# Design review: a minibinder for a Spirochaetota tetratricopeptide repeat protein

The target was a tetratricopeptide repeat protein from a Spirochaetota bacterium.

Target sequence: MIKKFLKYYIILFLLLQSAWAQLTNTIIEENREFWNTLIQNITISNKNLLYASYIAYKDKLYDLSIDSFQECINQNTDNQVIQGIANYYIGKNFYNLGEYKKAVLYFLATERYTMDQYTYIKAAALINASVCYIQINDTVMAKTYLQKSMQYDTEGAYKTTIETLLQSLKDN

Starting binder: MSKEEIKKKYDKYRKGLRKAKKKAKSKNEKKAYEEAIKFADEMEKEGVSDPEEIAELVLKMPEAPRRAFAKILIKLYKKKA

Backbone model:
């Protein structure tokens, strides 16, 4: 009886620790179909480079992916869609390299360059910036960007994620 | 896209993959390029030419040929973008 209750309590504790670790150690997984819709009107050449850069990211070729996404930006300075997508993935590449301060800069650039109607890209980028700040123990900046992400998340796509992160930052 | 245009696209992929295979120093890396070439042959046979469809199929490859293919795609498209 007591041994069974202890086992249950240990399992529950491990599940809570796993959930917290996942929230603080992972960034928002985007839906690739979403940005595929955004790029319907760009050239085939630009699509080829964007997809190749994305494949490199998924293959953990982070430095190659960063360089390639930067080339997307360099060749498309007037295209906010390409700018938003490329900056977002450069941020994700730097996050996976553990370069959290650099990743923040690119997630903030995502929020800045993404067109205003794409609010959940802006929200995802700011949530990711806050996760980067959690990784470097900057609770104040993490809360700041989480609160700002709520302003973009008008349809509540990330509501549970944002609230969970904010609550955990209050407890610590 | 015509059959000839698709063949030209995949000829470029295979040329890049063969060149990289020659430069590869490990047996496992050479095998990865060989597998990527086989996937390119299959994708051409199916007439896949849309960048989105190509990416979806590359992402479904085993990790080693997928990484090999990604490197070649970037080399080719950085010069032409």
């Amino acid at each position: 009886m007591i041994k069974k209750f202890l086992k249950y309590y240990i399992i529950l504790f491990l599940l809570l620790q796993s959930a917290w670790a996942q929230l603080t150690n992972t960034i928002i997984e985007e839906n690739r179909e979403f940005w595929n819709t955004l790029i319907q009107n760009i050239t085939i050449s630009n699509k080829n480079l964007l997809y190749a850069s994305y494949i490199a990211y998924k293959d953990k070729l982070y430095d190659l992916s960063i360089d390639s996404f930067q080339e997307c930006i360099n060749q498309n300075t007037d295209n906010q869609v390409i700018q938003g997508i490329a900056n977002y993935y450069i941020g994700k590449n730097f996050y996976n390299l553990g370069e959290y301060k650099k990743a923040v800069l690119y997630f903030l650039a995502t929020e800045r360059y993404t067109m205003d109607q794409y609010t959940y890209i802006k929200a995802a980028a700011l949530i990711n910036a806050s996760v980067c700040y959690i990784q470097i123990n900057d609770t104040v900046m993490a809360k700041t960007y989480l609160q700002k992400s709520m302003q973009y998340d008008t349809e509540g796509a990330y509501k549970t994620t944002i609230e969970t992160l904010l609550q955990s930052l209050k407890d610590n | 896209m015509s059959k000839e245009e698709i063949k030209k696209k995949y000829d470029k992929y295979r040329k890049g993959l063969r060149k990289a295979k020659k430069k590869a120093k490990s047996k496992n890396e050479k095998k990865a390029y060989e597998e990527a070439i086989k996937f390119a042959d299959e994708m051409e046979k199916e007439g896949v030419s849309d960048p989105e469809e190509i990416a979806e199929l590359v992402l479904k490859m085993p990790e080693a040929p997928r990484r090999a293919f990604a490197k070649i795609l970037i080399k080719l498209y950085k010069k032409k973008a």

All structures and outcomes were computed rather than measured, so every statement about binding is a prediction.

## 1. E56D and R67K

The E56D/R67K design likely engaged the target more strongly than the starting binder, and it became the running best. On binder helix 3, the shorter D56 kept the salt bridge to target R32 but no longer packed against it. On helix 4, K67 still lay against target D59 and L61, without arginine's hydrogen bond to the D59 backbone. Both replacements preserved charge, and the contacts did not explain the gain.

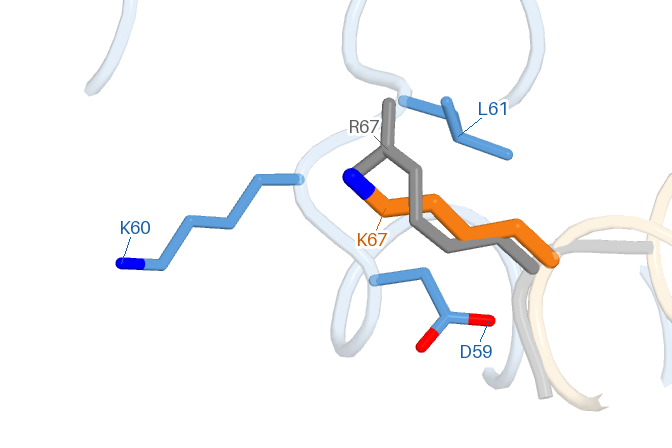
R67K beside target D59, K60 and L61, with the old side chain gray, the new one orange and target residues blue. Here and below, any dashes link polar atoms that lie close in one sampled model; the discussion ignores those that don't recur across predictions.

## 2. M43L, E52I and L59F

Calculations indicated that M43L, E52I and L59F together strongly disfavored complex formation, so the running best stood. Binder M43, on helix 2, had made no lasting contact, while on helix 3 E52 had touched target Y51 and L59 had met target Y54, I55 and K58. The new design could not be placed reliably. Lost charge at 52 or a bulky ring at 59 may have hurt, but neither was isolated.

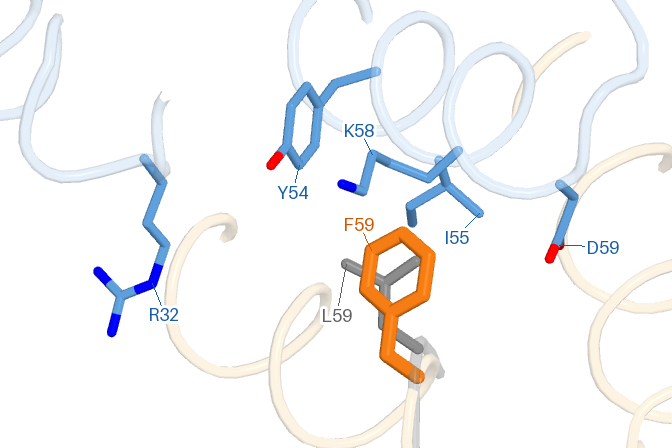
L59F with target Y54, I55, K58 and D59.

## 3. A70W and Y77L

With A70W and Y77L introduced on helix 4, binding was predicted to weaken sharply, and both were dropped. Binder A70 had rested on target I55, and Y77 on target N48 and L49. No dependable model of the complex emerged. Tryptophan may have been too large for the space, or leucine a poor substitute for a flat ring.

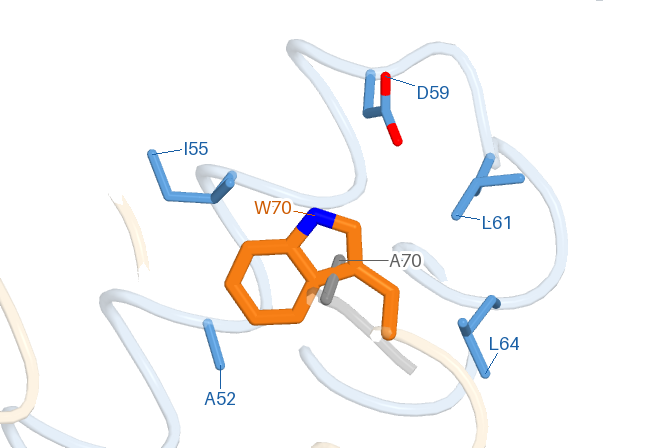
A70W among target A52, I55, D59, L61 and L64.

## 4. L59I and Y77F

Predicted engagement faded greatly with L59I and Y77F, leaving the running best unchanged. Binder L59 had contacted target Y54, I55 and K58, and Y77 had contacted target N48 and L49; their successors' placement was uncertain. Isoleucine branches closer to the backbone and phenylalanine lacks the hydroxyl, and either modest difference could have mattered.

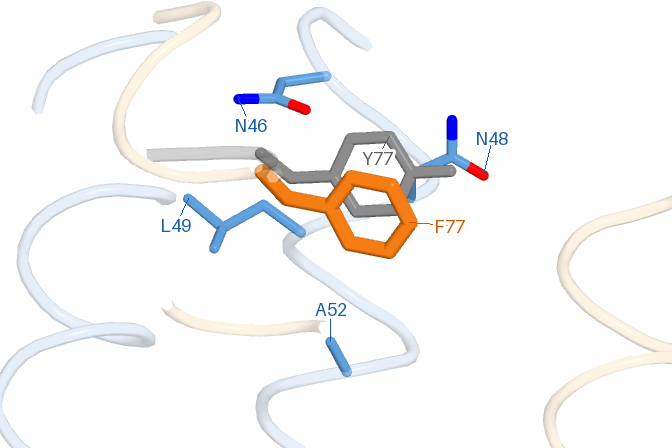
Y77F near target N46, N48, L49 and A52.

## 5. P51H, E52M and L59D

In the calculations, P51H, E52M and L59D heavily disfavored the complex, and none was kept. Binder P51, on helix 3, had nestled against target I44, K47, N48 and Y51, with E52 also touching Y51. No credible binding arrangement remained to inspect. Replacing the compact proline may have spoiled that fit, while aspartate at 59 would have brought a charge beside hydrophobic target I55.

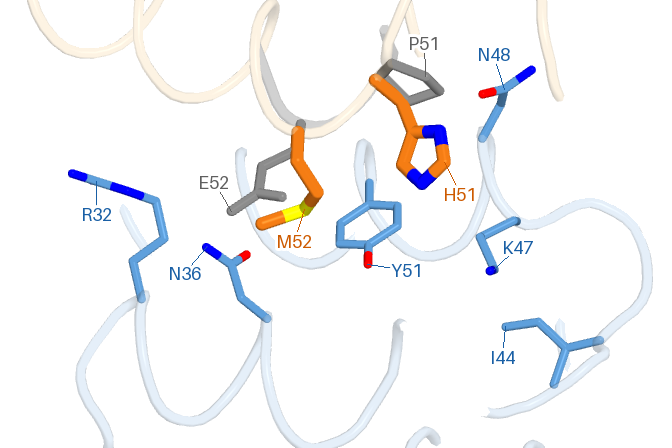
P51H and E52M with target I44, K47, N48 and Y51.

## 6. K71E, I74L and K80T

Once K71E, I74L and K80T were introduced on helix 4, binding was expected to weaken, and the running best stayed. Binder L74 kept target A52 and L64 but exchanged S68 for A56. E71 only grazed target L61, where lysine had packed, and T80 lost faint contacts with target S45 and Q75. Binder K67 also left target L61, and binder A70 left target I55, suggesting a looser fit along the helix.

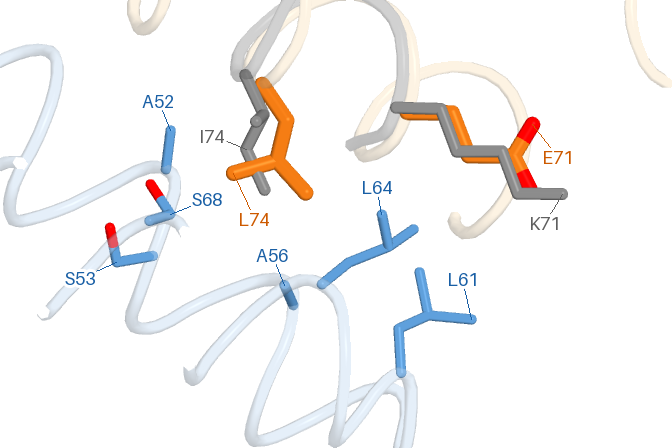
I74L and K71E with target A52, A56, L61, L64 and S68.

## 7. K67R and Y77W

The K67R/Y77W design likely engaged the target far more weakly and was set aside. Binder R67 regained its hydrogen bond to the target D59 backbone. W77 kept target N48, traded L49 for A52 and made a backbone hydrogen bond to N46, while binder K78 took up target L49. These added contacts did not explain the decline, although the larger ring may have fitted awkwardly.

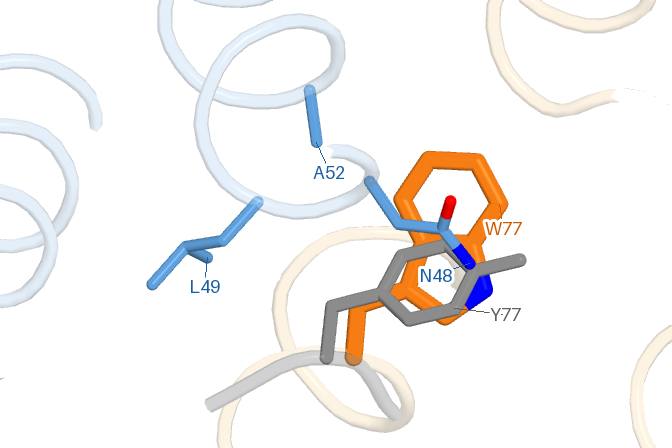
Y77W beside target N48, L49 and A52.

## 8. A55K and Y77H

Calculations indicated that A55K with Y77H favored complex formation, making this the running best. On helix 3, binder K55 kept alanine's contacts with target Y51 and I55 and also reached Y54. H77 lay against target N48 and L49, as tyrosine had. Lysine's long hydrocarbon stem can pack against aromatic rings, a plausible benefit, though this pair alone could not assign credit.

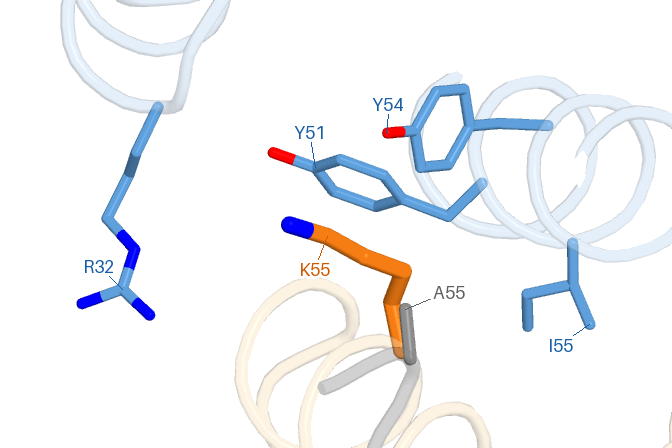
A55K with target R32, Y51, Y54 and I55.

## 9. K9L and K55G

With K9L and K55G in the binder, predicted binding fell steeply, and neither was carried forward. On helix 1, L9 lost lysine's glancing contact with target N48. G55 merely brushed target R32 and I55, whereas K55 had packed against Y51, Y54 and I55. Glycine offers no side chain and tends to destabilize helices, making it the likelier cause.

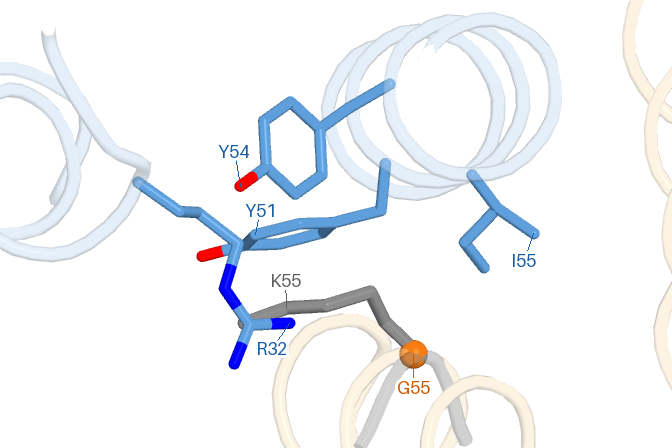
K55G with target R32, Y51, Y54 and I55.

## 10. H77Y

Modelled engagement intensified with H77Y alone, which gave the new running best. Binder Y77 retained the packing against target N48 and L49 and added a hydrogen bond to N48, suggesting that tyrosine better suited this partly polar patch. Elsewhere, binder L73 gained target A52, while binder L59 lost target Y54 and K58. This sequence differed from design 1 only by A55K, establishing lysine's predicted benefit in that background.

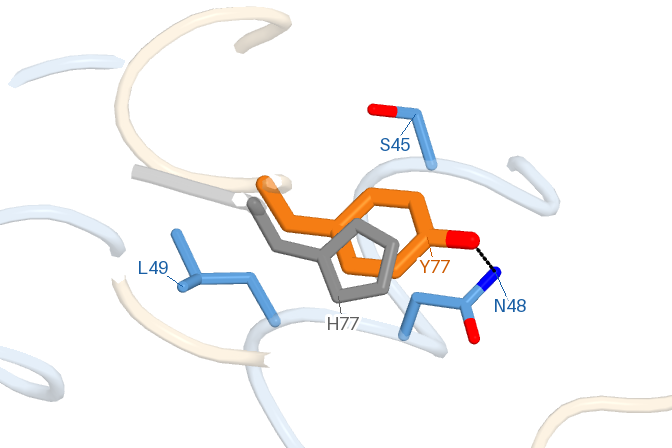
H77Y beside target S45, N48 and L49.

## 11. E52V, K55Q and R66S

E52V, K55Q and R66S were calculated to disfavor the complex severely, so the running best held. Binder E52 had formed a salt bridge with target R32, and binder R66, on helix 4, another with target D59. K55 had covered target Y51, Y54 and I55. The design had no trustworthy placement, and removing both charge pairs was a plausible but unproven reason.

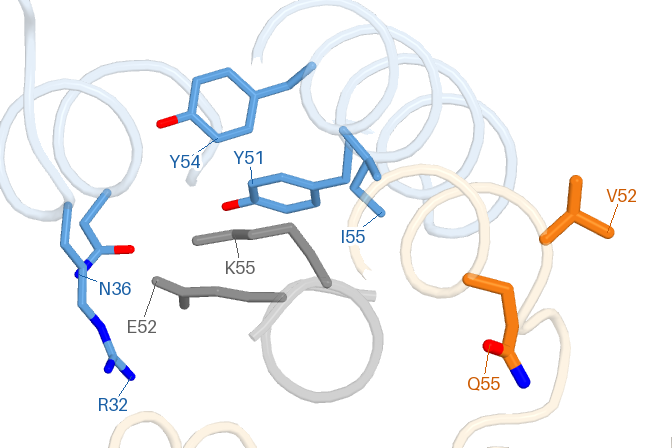
K55Q and E52V laid onto the earlier design's pose, near target R32, N36, Y51, Y54 and I55.

## 12. M61L and K71R

When M61L and K71R were introduced, binding was predicted to weaken, and both were discarded. Binder position 61, in a loop, had no persistent target contact with either side chain. R71 leaned on target L61, whereas K71 in the running best had met target L64. Binder L59 recovered target Y54 and K58, and binder L73 lost target A52. These exchanges did not reveal which replacement was responsible.

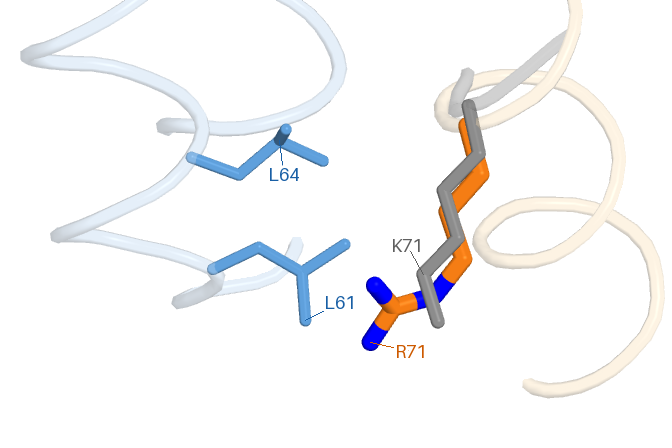
K71R with target L61 and L64.

## 13. D11E and K55A

The D11E/K55A design's engagement likely dropped a long way, and the running best was retained. Position 11, on binder helix 1, made no stable target contact before or after. A55 kept target Y51 and I55 but lost Y54. Binder L59 regained target Y54 and K58, binder K71 gained target L61, and binder L73 left target A52. Losing lysine's reach probably mattered in this background, though D11E could have contributed.

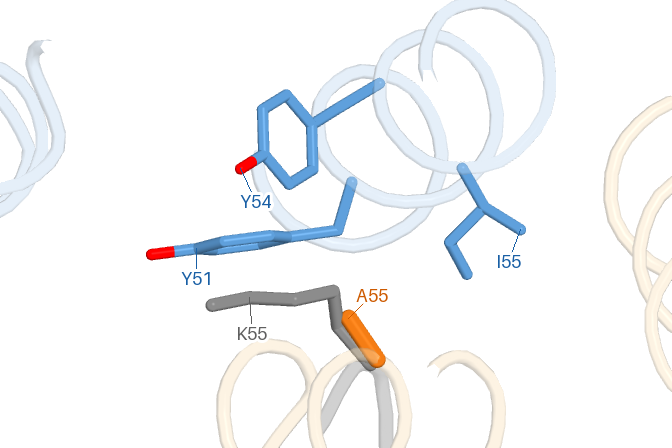
K55A beside target Y51, Y54 and I55.

## 14. M61L

Calculations indicated that M61L alone disfavored complex formation, and it was not kept. Neither loop side chain steadily touched the target, yet binder L59 again gained target Y54 and K58 while binder L73 lost target A52. This suggested an indirect effect on how the helices sat, and meant that K71R need not have caused the decline in design 12.

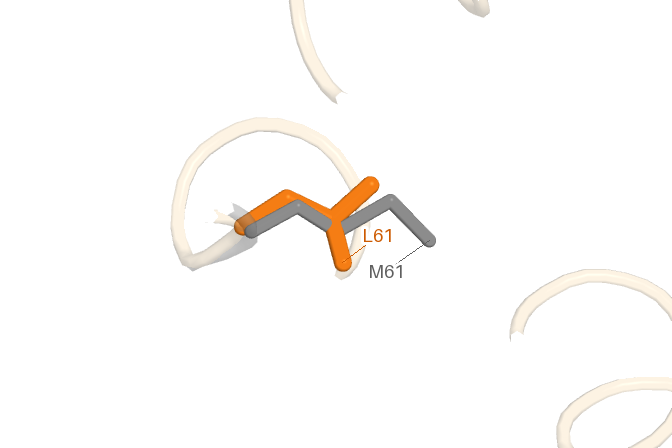
M61L, with no target residue close enough to be drawn.

## 15. K55A, P62E and A70I

With K55A, P62E and A70I introduced, binding was predicted to improve, and this became the running best. Binder A55 again lost target Y54, and loop position 62 remained without steady contact. I70 reached target I55, A56, D59 and L61, where alanine had met only I55. Binder K67 gained a salt bridge to target D59 and a hydrogen bond to its backbone, binder E52 hydrogen-bonded to target N36, and binder L73 lost target A52.

Isoleucine plausibly filled a largely hydrophobic space well enough to offset the loss of K55, but its effect was not separated from that of P62E.

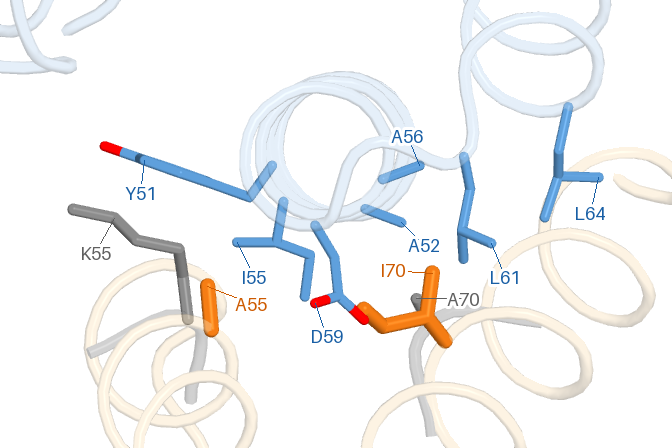
A70I and K55A with target Y51, I55, A56, D59 and L61.

## The best design and what the predictions favored

Design 15 was best overall, with far better predicted binding than the start and a confidently modelled interface. Its net replacements were E56D, P62E, R67K and A70I.

Final binder: MSKEEIKKKYDKYRKGLRKAKKKAKSKNEKKAYEEAIKFADEMEKEGVSDPEEIADLVLKMEEAPRKAFIKILIKLYKKKA

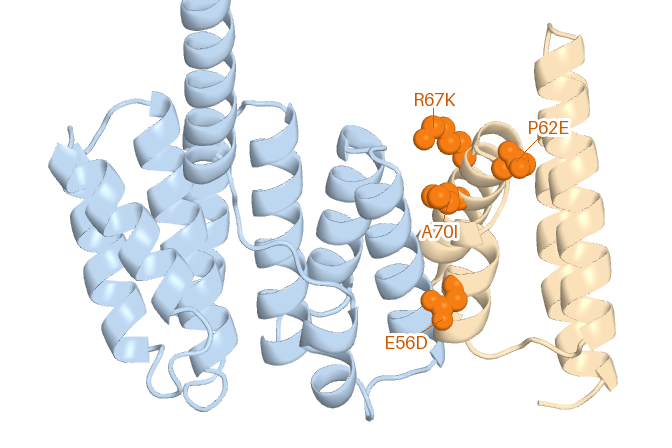
The final complex, with the target pale blue, the binder pale orange and side chains differing from the start as orange spheres.

The predictions favored a mostly aliphatic core on binder helices 3 and 4. Binder A55, V58, L59 and I70 gathered around target I55, and binder I74 met target A52, L64 and S68. Binder P51 fitted against target I44, K47 and N48, while tyrosine at 77 was the preferred partner for target N48 and L49. Lysine outperformed alanine at 55 alongside A70, but was never tried with I70.

Around that core, the predictions favored complementary charges: acidic binder residues at 52 and 56 for target R32, basic ones at 66 and 67 for target D59, and lysine at 78 for target D67.

The clearest things to avoid were leucine at binder 61 and histidine in place of tyrosine at 77, both compared singly. Glycine at 55, tryptophan at 70, hydrophobic residues at 52, the replacements tried at 59, and leucine, phenylalanine or tryptophan at 77 all accompanied much weaker predicted binding, though always alongside other changes.